# Editing a minibinder against a glyoxalase-like domain-containing protein

The target was a glyoxalase-like domain-containing protein from Actinomycetes.

Target sequence: MSAARFKDLCLDAADHQALADWWCAALGYVRHEGEAPGDPSGPVPIVDPAGRGPMIWLNPVPEPKTVKNRLHFDVDGDTGALLAAGATLVRARGGDISWDVLADPEGNEFCCFAPEDD

Starting binder sequence: RDYRSMSTEELRRELEERLARMRAAGASRYEIELLEAIIRGLDSSNPKVRRAATLNAQVLYGN

Folding the sequences together gives this model.
């Protein structure tokens, strides 16, 4: 038996309520509504309603991001739609990579892969 | 060249002209859809989305 098992992701955010909404729209995730509304100043859990992807907690922190993240999401998705929603382009696909490197509205880098055969 | 100093209307016009040139030159579906999305972002009611669109245009086309 391993000492731990993977549970959830946690993403620190300066404006965690807005970033939670942004990622819900991007991923088709929804806020995890518990039996009582959570403290709006506390972490906000978002979930895949299909039950396939991990729960993500948007955790409020006071400081903005200042350096490149060492961990990032990989998503299958429509880069154009993400840019139209407010993502920024860090590096377009081409050359030695077949994915786009984007950043969310708080600058968290992630890789976006084109859906196969669509 | 510096899209960040253009008005939104000036930038939209330049990008639409670029889109027309890219279509005429047979640019890929990916390239066309990406520029179309940036132009849509310039029309967002959200100022952060409009700023992102300007920065994205700068990264791709501003040299």
């Amino acid at each position: 038996m391993s000492a731990a098992r993977f549970k959830d992701l946690c993403l620190d955010a300066a404006d965690h309520q807005a970033l939670a909404d942004w990622w819900c729209a991007a991923l088709g995730y929804v806020r995890h509504e518990g039996e009582a509304p959570g403290d709006p100043s506390g972490p906000v859990p978002i979930v895949d309603p299909a039950g396939r992807g991990p729960m993500i907690w948007l955790n409020p922190v006071p400081e903005p991001k200042t350096v490149k993240n060492r961990l990032h999401f990989d998503v299958d998705g429509d880069t154009g739609a993400l840019l139209a929603a407010g993502a920024t382009l860090v590096r377009a696909r081409g050359g030695d990579i077949s994915w786009d490197v984007l950043a969310d509205p708080e600058g968290n880098e992630f890789c976006c892969f084109a859906p196969e055969d669509d | 060249r510096d899209y960040r100093s253009m008005s939104t209307e000036e930038l939209r016009r330049e990008l639409e002209e670029r889109l027309a040139r890219m279509r005429a030159a047979g640019a890929s579906r990916y390239e066309i859809e990406l520029l179309e999305a940036i132009i849509r972002g310039l029309d967002s009611s959200n100022p952060k989305v409009r700023r992102a669109a300007t920065l994205n245009a700068q990264v791709l086309y501003g040299n």

All structures were predicted, and each effect on binding was computed from the modelled interface rather than measured.

## Round 1: Arg29Asn + Val49Ile

Arg29Asn + Val49Ile gave a better predicted binder than the starting design and became the baseline. In the binder's third helix, Val49 had rested against target Gly86, whereas isoleucine, larger by one carbon, met the neighbouring Ala85. Position 29, in the second helix, had no consistent target contact as either arginine or asparagine. A better nonpolar fit at position 49 is a plausible explanation, although the edits were not tested separately.

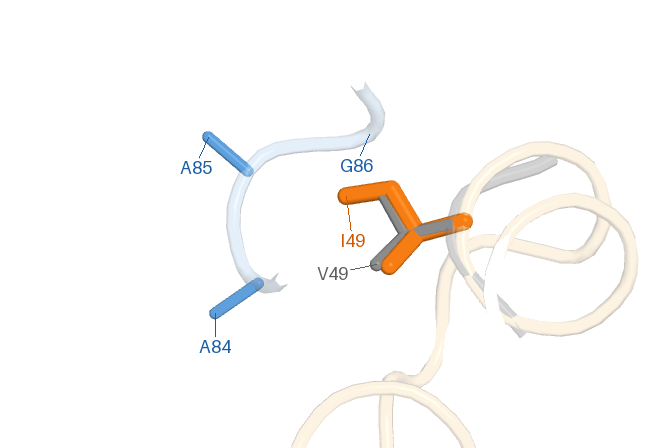
Val49Ile, with the old side chain in gray, the new one in orange, and target Ala84, Ala85 and Gly86 in blue. The close-ups each come from a single predicted structure, whose polar contacts are dashed; some don't hold up in repeat predictions, and the text doesn't count them.

## Round 2: Ala52Val + Leu55Phe

Ala52Val + Leu55Phe, both in the third helix, ranked far lower than the baseline and was dropped. Valine kept the alanine's contact with target Gly86 and also reached Thr88. Phenylalanine met the same threonine, where Leu55 had made no persistent contact. These added contacts do not explain the decline. Possibly the larger side chains crowded a spot where alanine had let the helix lie close to the target backbone.

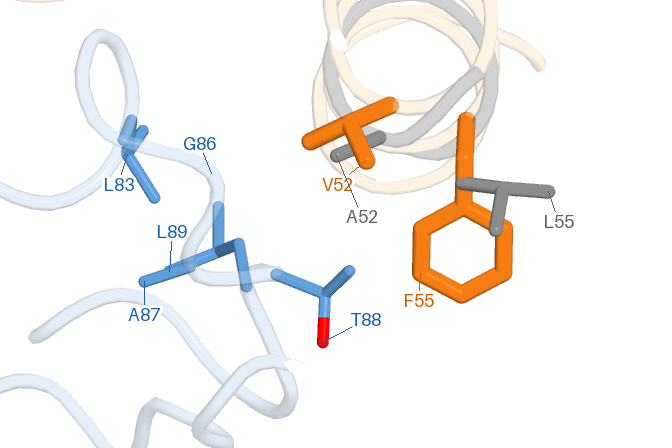
Ala52Val + Leu55Phe beside target Leu83 and Gly86 through Leu89.

## Round 3: Tyr30Trp + Asn56His

With Tyr30Trp + Asn56His, the design was much less likely to bind, by the model, and the baseline stood. Binder Tyr30, in the second helix, had lain against target Arg93 and Asp100 and hydrogen-bonded to the latter. Binder Asn56, in the third, had touched target Leu83 and Thr88 and hydrogen-bonded to the backbone of Ala87 and Leu89. The variant could not be placed reliably on the target. An asparagine amide both donates and accepts hydrogen bonds, in a geometry that histidine may not reproduce, and tryptophan lacks the tyrosine hydroxyl.

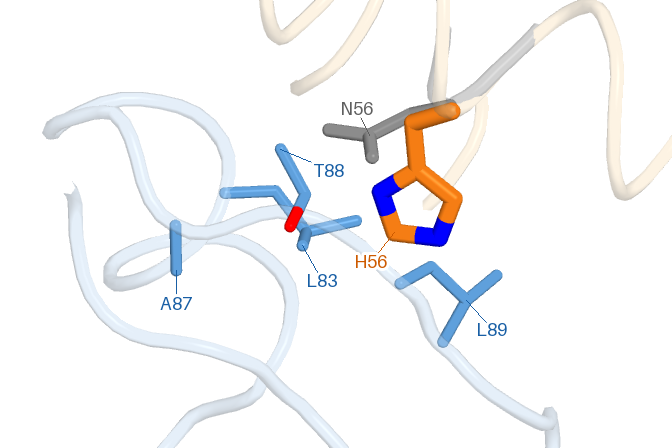
Asn56His laid onto the baseline pose, with target Leu83, Ala87, Thr88 and Leu89.

## Round 4: Ala52Lys + Val59Ala

Ala52Lys + Val59Ala was expected to hurt binding severely and was not kept. In the baseline's third helix, Ala52 sat against target Gly86 and Val59 against target Leu89. No dependable arrangement emerged for the edited complex. A long, charged lysine may have fitted poorly in the alanine's place, while shortening residue 59 probably withdrew nonpolar surface from the target leucine.

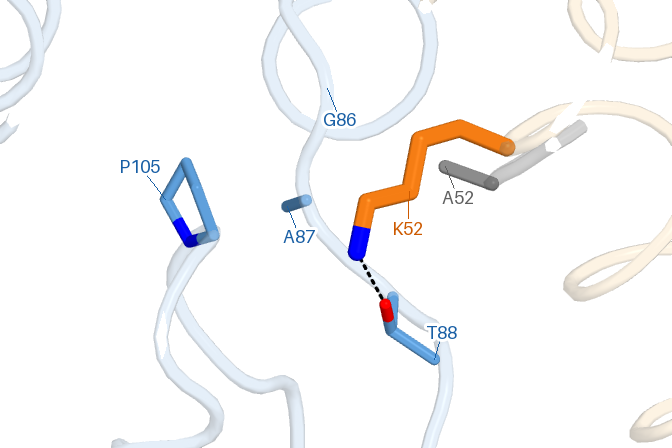
Ala52Lys with target Gly86, Ala87, Thr88 and Pro105.

## Round 5: Leu34Ala + Asn56Thr

Leu34Ala + Asn56Thr produced a far poorer predicted binder, leaving the baseline unchanged. Leu34, in the binder's second helix, had covered target Thr79 and Leu83, which alanine would struggle to reach. Threonine is polar, but its hydroxyl lies closer to the main chain than the Asn56 amide that bonded to target Ala87 and Leu89. Either loss could have mattered, and the variant's position was too uncertain to reveal new contacts.

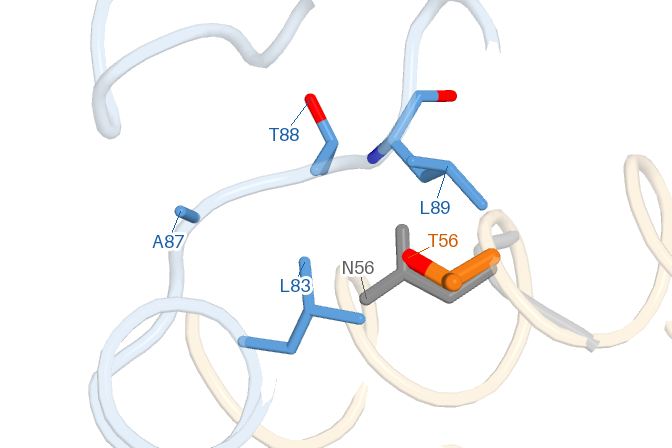
Asn56Thr superimposed on the baseline pose, near target Leu83 and Ala87 through Leu89.

## Round 6: Ile49Gly + Ala52Ile

The pair Ile49Gly + Ala52Ile ranked far below the baseline and was discarded. Binder Ile49 and Ala52 had touched target Ala85 and Gly86, respectively, where a target helix gives way to a loop. The prediction offered no clear placement after the edits. Glycine removed the side chain at position 49 and may have loosened the helix, while isoleucine may have been too bulky at position 52.

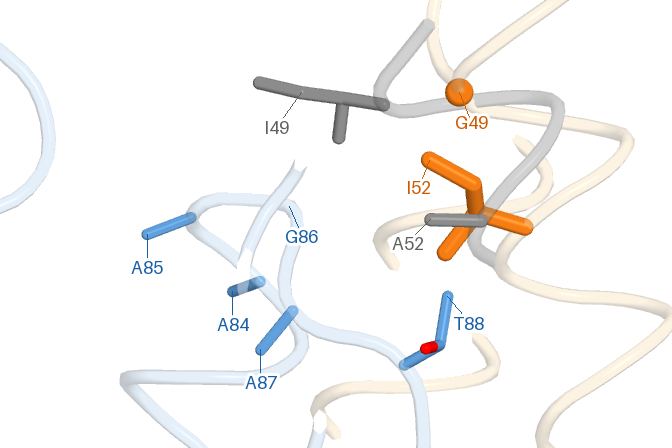
Ile49Gly + Ala52Ile alongside target Ala84 through Thr88.

## Round 7: Tyr30Arg + Val59Phe

Tyr30Arg + Val59Phe made the design more likely to bind, by the model, and both edits entered the baseline. Arginine replaced the tyrosine's hydrogen bond to target Asp100 with a salt bridge. It also lay against target Arg93, despite the nearness of their positive charges.

Binder Val59 had reached only target Leu89, whereas phenylalanine extended along the strand over Leu89, Val90 and Arg91. The unedited binder Leu55 also gained contact with target Thr88. Charge pairing and broader packing could both have contributed, and their shares were not resolved.

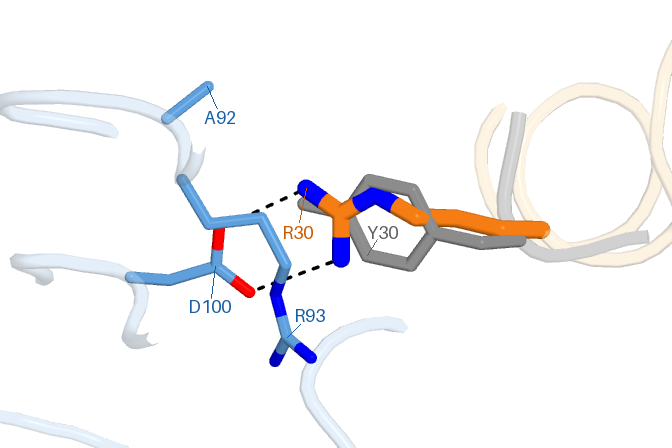
Tyr30Arg with target Ala92, Arg93 and Asp100.

## Round 8: Arg30Glu + Leu55His

Against the new baseline, Arg30Glu + Leu55His was a much poorer predicted binder and was set aside. Glutamate lost the salt bridge to target Asp100 and held no lasting contact, even with the positive Arg93. Binder Leu34 also parted from target Thr79. Histidine preserved the leucine's contact with target Thr88 and added a hydrogen bond to the Leu89 backbone. Repulsion between Glu30 and target Asp100 may have outweighed any benefit from that bond.

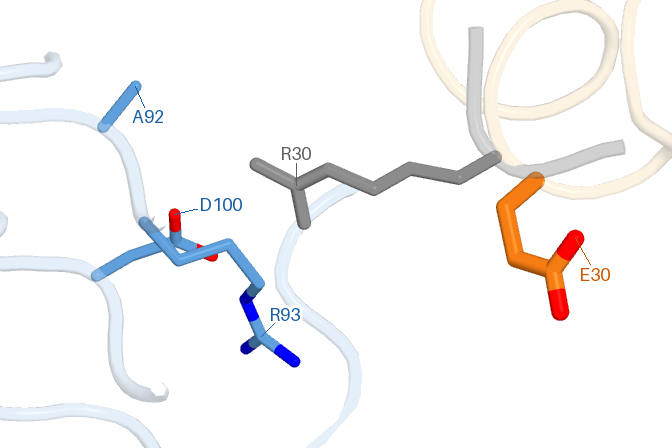
Arg30Glu shown with target Ala92, Arg93 and Asp100.

## Round 9: Arg30Trp + Ala52Ser

By the model, Arg30Trp + Ala52Ser made binding far less likely, so the baseline was retained. The variant had no trustworthy docked structure. Tryptophan carries no charge with which to replace the salt bridge to target Asp100. Serine added little bulk opposite target Gly86, but its hydroxyl could have been costly to bury without a hydrogen-bond partner.

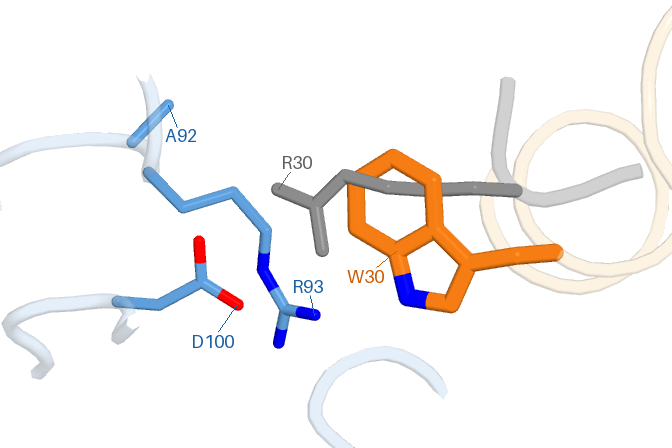
Arg30Trp near target Ala92, Arg93 and Asp100.

## Round 10: Arg30Asp + Ala52Thr

Arg30Asp + Ala52Thr ranked much lower and was not carried forward. Its contacts could not be assigned with confidence. Aspartate put a negative charge where arginine had paired with target Asp100, which would favor repulsion. Threonine, branched near the backbone like valine and isoleucine, may have obstructed the close approach of binder position 52 to target Gly86.

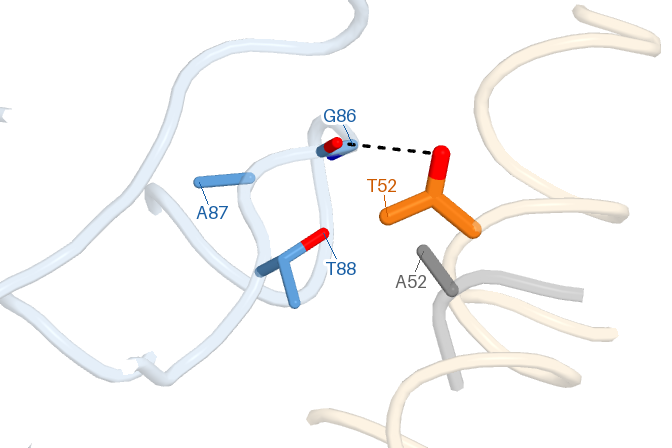
Ala52Thr beside target Gly86, Ala87 and Thr88.

## Round 11: Arg30Tyr + Asn56Leu

Arg30Tyr + Asn56Leu was expected to hurt greatly, and the baseline stayed in place. The binder's location on the target became uncertain. Restoring tyrosine gave up the salt bridge to target Asp100, although earlier designs had formed a defined interface with Tyr30. That casts suspicion on Leu56, which resembles asparagine in size but has no side-chain groups to hydrogen-bond with the backbone of target Ala87 and Leu89.

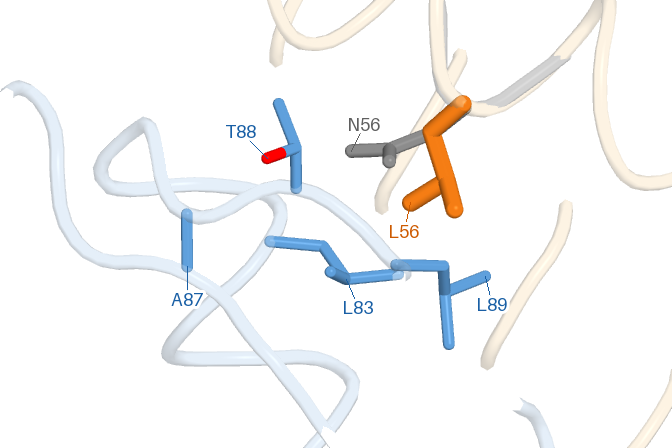
Asn56Leu overlaid on the baseline pose, with target Leu83 and Ala87 through Leu89.

## Round 12: Arg30Asn + Phe59Ala

A far poorer predicted binder resulted from Arg30Asn + Phe59Ala, and neither edit was kept. No reliable complex was obtained. Asparagine, short and neutral, could not form the arginine's salt bridge to target Asp100. Alanine removed the ring that had covered target Leu89, Val90 and Arg91, so the contacts of both binder helices were probably weakened at once.

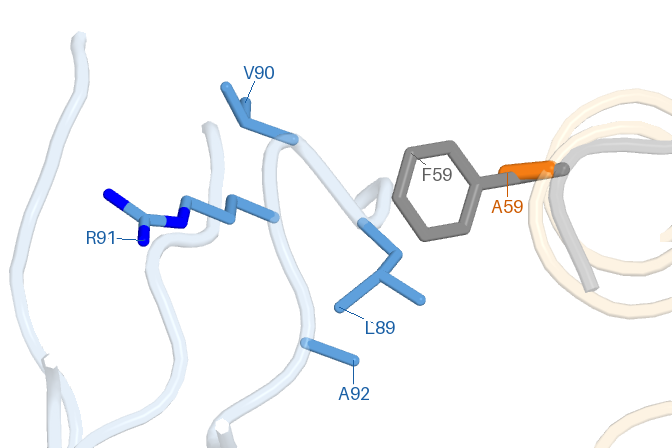
Phe59Ala with target Leu89 through Ala92.

## Round 13: Leu34Phe + Ile49Arg

Leu34Phe + Ile49Arg fell far below the baseline in rank and was rejected. Phenylalanine kept the leucine's contact with target Thr79 and added Gly80. Arginine, like the isoleucine before it, touched target Ala85, and it also hydrogen-bonded to that residue's backbone. However, binder Asn56 lost its contact with target Leu83. The larger side chains may have shifted the binder, gaining local contacts at the expense of the fit around Asn56.

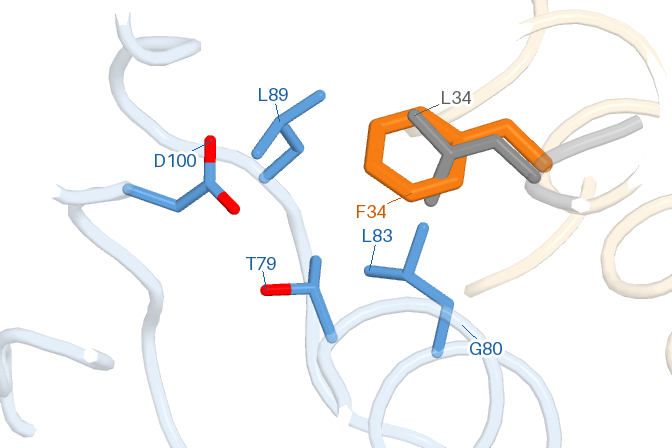
Leu34Phe among target Thr79, Gly80, Leu83, Leu89 and Asp100.

## Round 14: Ile49Lys + Leu60His

The model rated Ile49Lys + Leu60His much less likely to bind, and the baseline held. In the binder's third helix, Ile49 had met target Ala85 and Leu60 had met target Leu89. The edits put charged or polar groups at both nonpolar contacts, a plausible mismatch, although the predicted complex was too uncertain to show it.

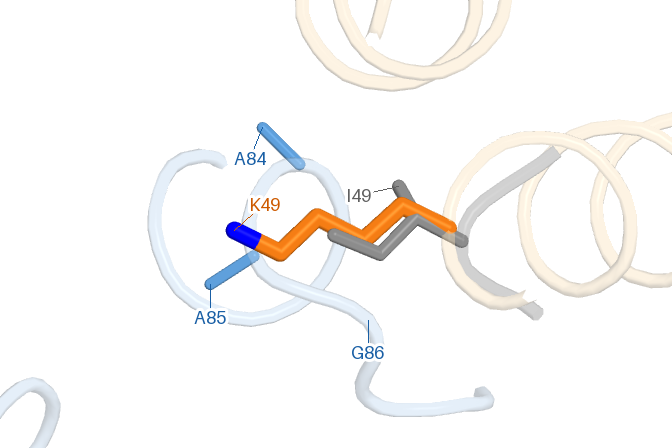
Ile49Lys near target Ala84, Ala85 and Gly86.

## Round 15: Ala37Asn + Phe59Tyr

Ala37Asn + Phe59Tyr ranked lower than the baseline and was not adopted. In the binder's second helix, Ala37 had touched target Gly80, and asparagine reached Ala84 as well. Tyrosine retained the phenylalanine's contacts with target Leu89 and Arg91 and hydrogen-bonded to the Ala92 backbone, but lost Val90. The new bond may not have repaid the altered ring packing or the cost of removing water from the added polar groups.

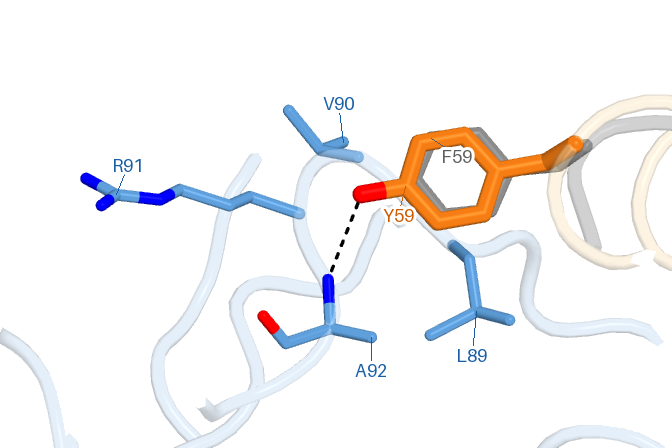
Phe59Tyr beside target Leu89 through Ala92.

## Round 16: Leu55Phe + Asn56Phe

Leu55Phe + Asn56Phe was expected to hurt binding substantially, so the baseline remained. Both original binder residues had touched target Thr88, and the variant lacked a well-defined binding position. Phenylalanine could not supply the amide's hydrogen bonds to target Ala87 and Leu89, and the adjacent rings may also have crowded the target strand.

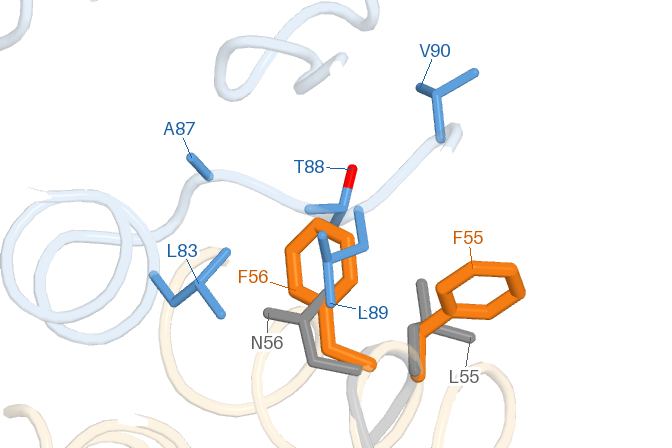
Leu55Phe + Asn56Phe laid onto the baseline pose, with target Leu83 and Ala87 through Val90.

## Round 17: Ala37Ile + Asn56Gln

Ala37Ile + Asn56Gln yielded a much poorer predicted binder and was dropped. The prediction did not settle on a credible complex. Glutamine kept the amide, but its extra methylene may have misaligned that group with the backbone of target Ala87 and Leu89. Isoleucine could equally have been too large where binder Ala37 had faced target Gly80.

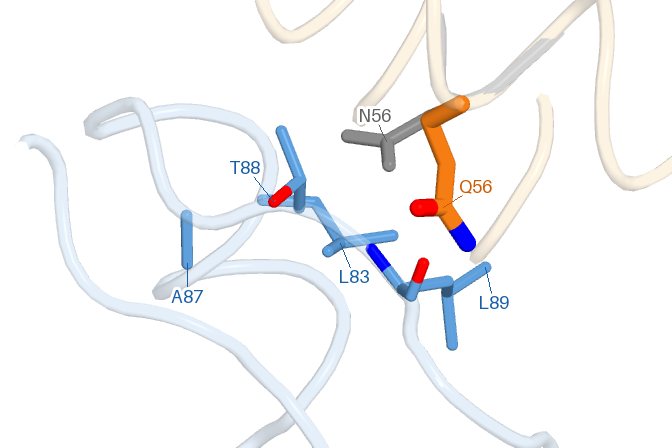
Asn56Gln superimposed on the baseline pose, beside target Leu83 and Ala87 through Leu89.

## Final design: Arg29Asn + Tyr30Arg + Val49Ile + Val59Phe

The best design combined the edits of rounds 1 and 7. It ranked far higher than the starting binder, and its interface was predicted with confidence.

Final binder sequence: RDYRSMSTEELRRELEERLARMRAAGASNREIELLEAIIRGLDSSNPKIRRAATLNAQFLYGN

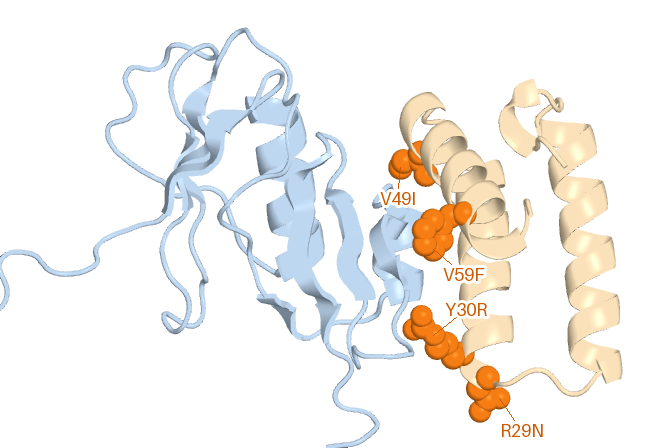
The final complex, with the target in pale blue, the binder in pale orange, and side chains that differ from the start as orange spheres.

## What the predictions favor

The predictions favored a binder whose third helix lay along target Ala85 through Arg91, with asparagine at binder position 56 hydrogen-bonding to the backbone of target Ala87 and Leu89. Nonpolar binder side chains surrounded it: Ile49 on target Ala85, Leu55 on Thr88, Leu60 on Leu89, and the Phe59 ring across Leu89, Val90 and Arg91. From the second helix, Leu34 met target Thr79 and the long, positive Arg30 paired with target Asp100. Alanines at binder positions 37 and 52 faced target Gly80 and Gly86, where small size probably allowed a close approach.

Because every round paired its edits, preferences at single positions remain inferences. Every variant that replaced binder Asn56 or enlarged Ala52 ranked far lower. The predictions also disfavored designs with an acidic residue at binder position 30, a larger one at 37, alanine at 59, alanine or phenylalanine at 34, glycine or a positive charge at 49, or a ring in place of Leu55 or Leu60. Extra contacts or hydrogen bonds did not by themselves make a better predicted binder, and the favored designs gained theirs while keeping Asn56 and the close-fitting alanines.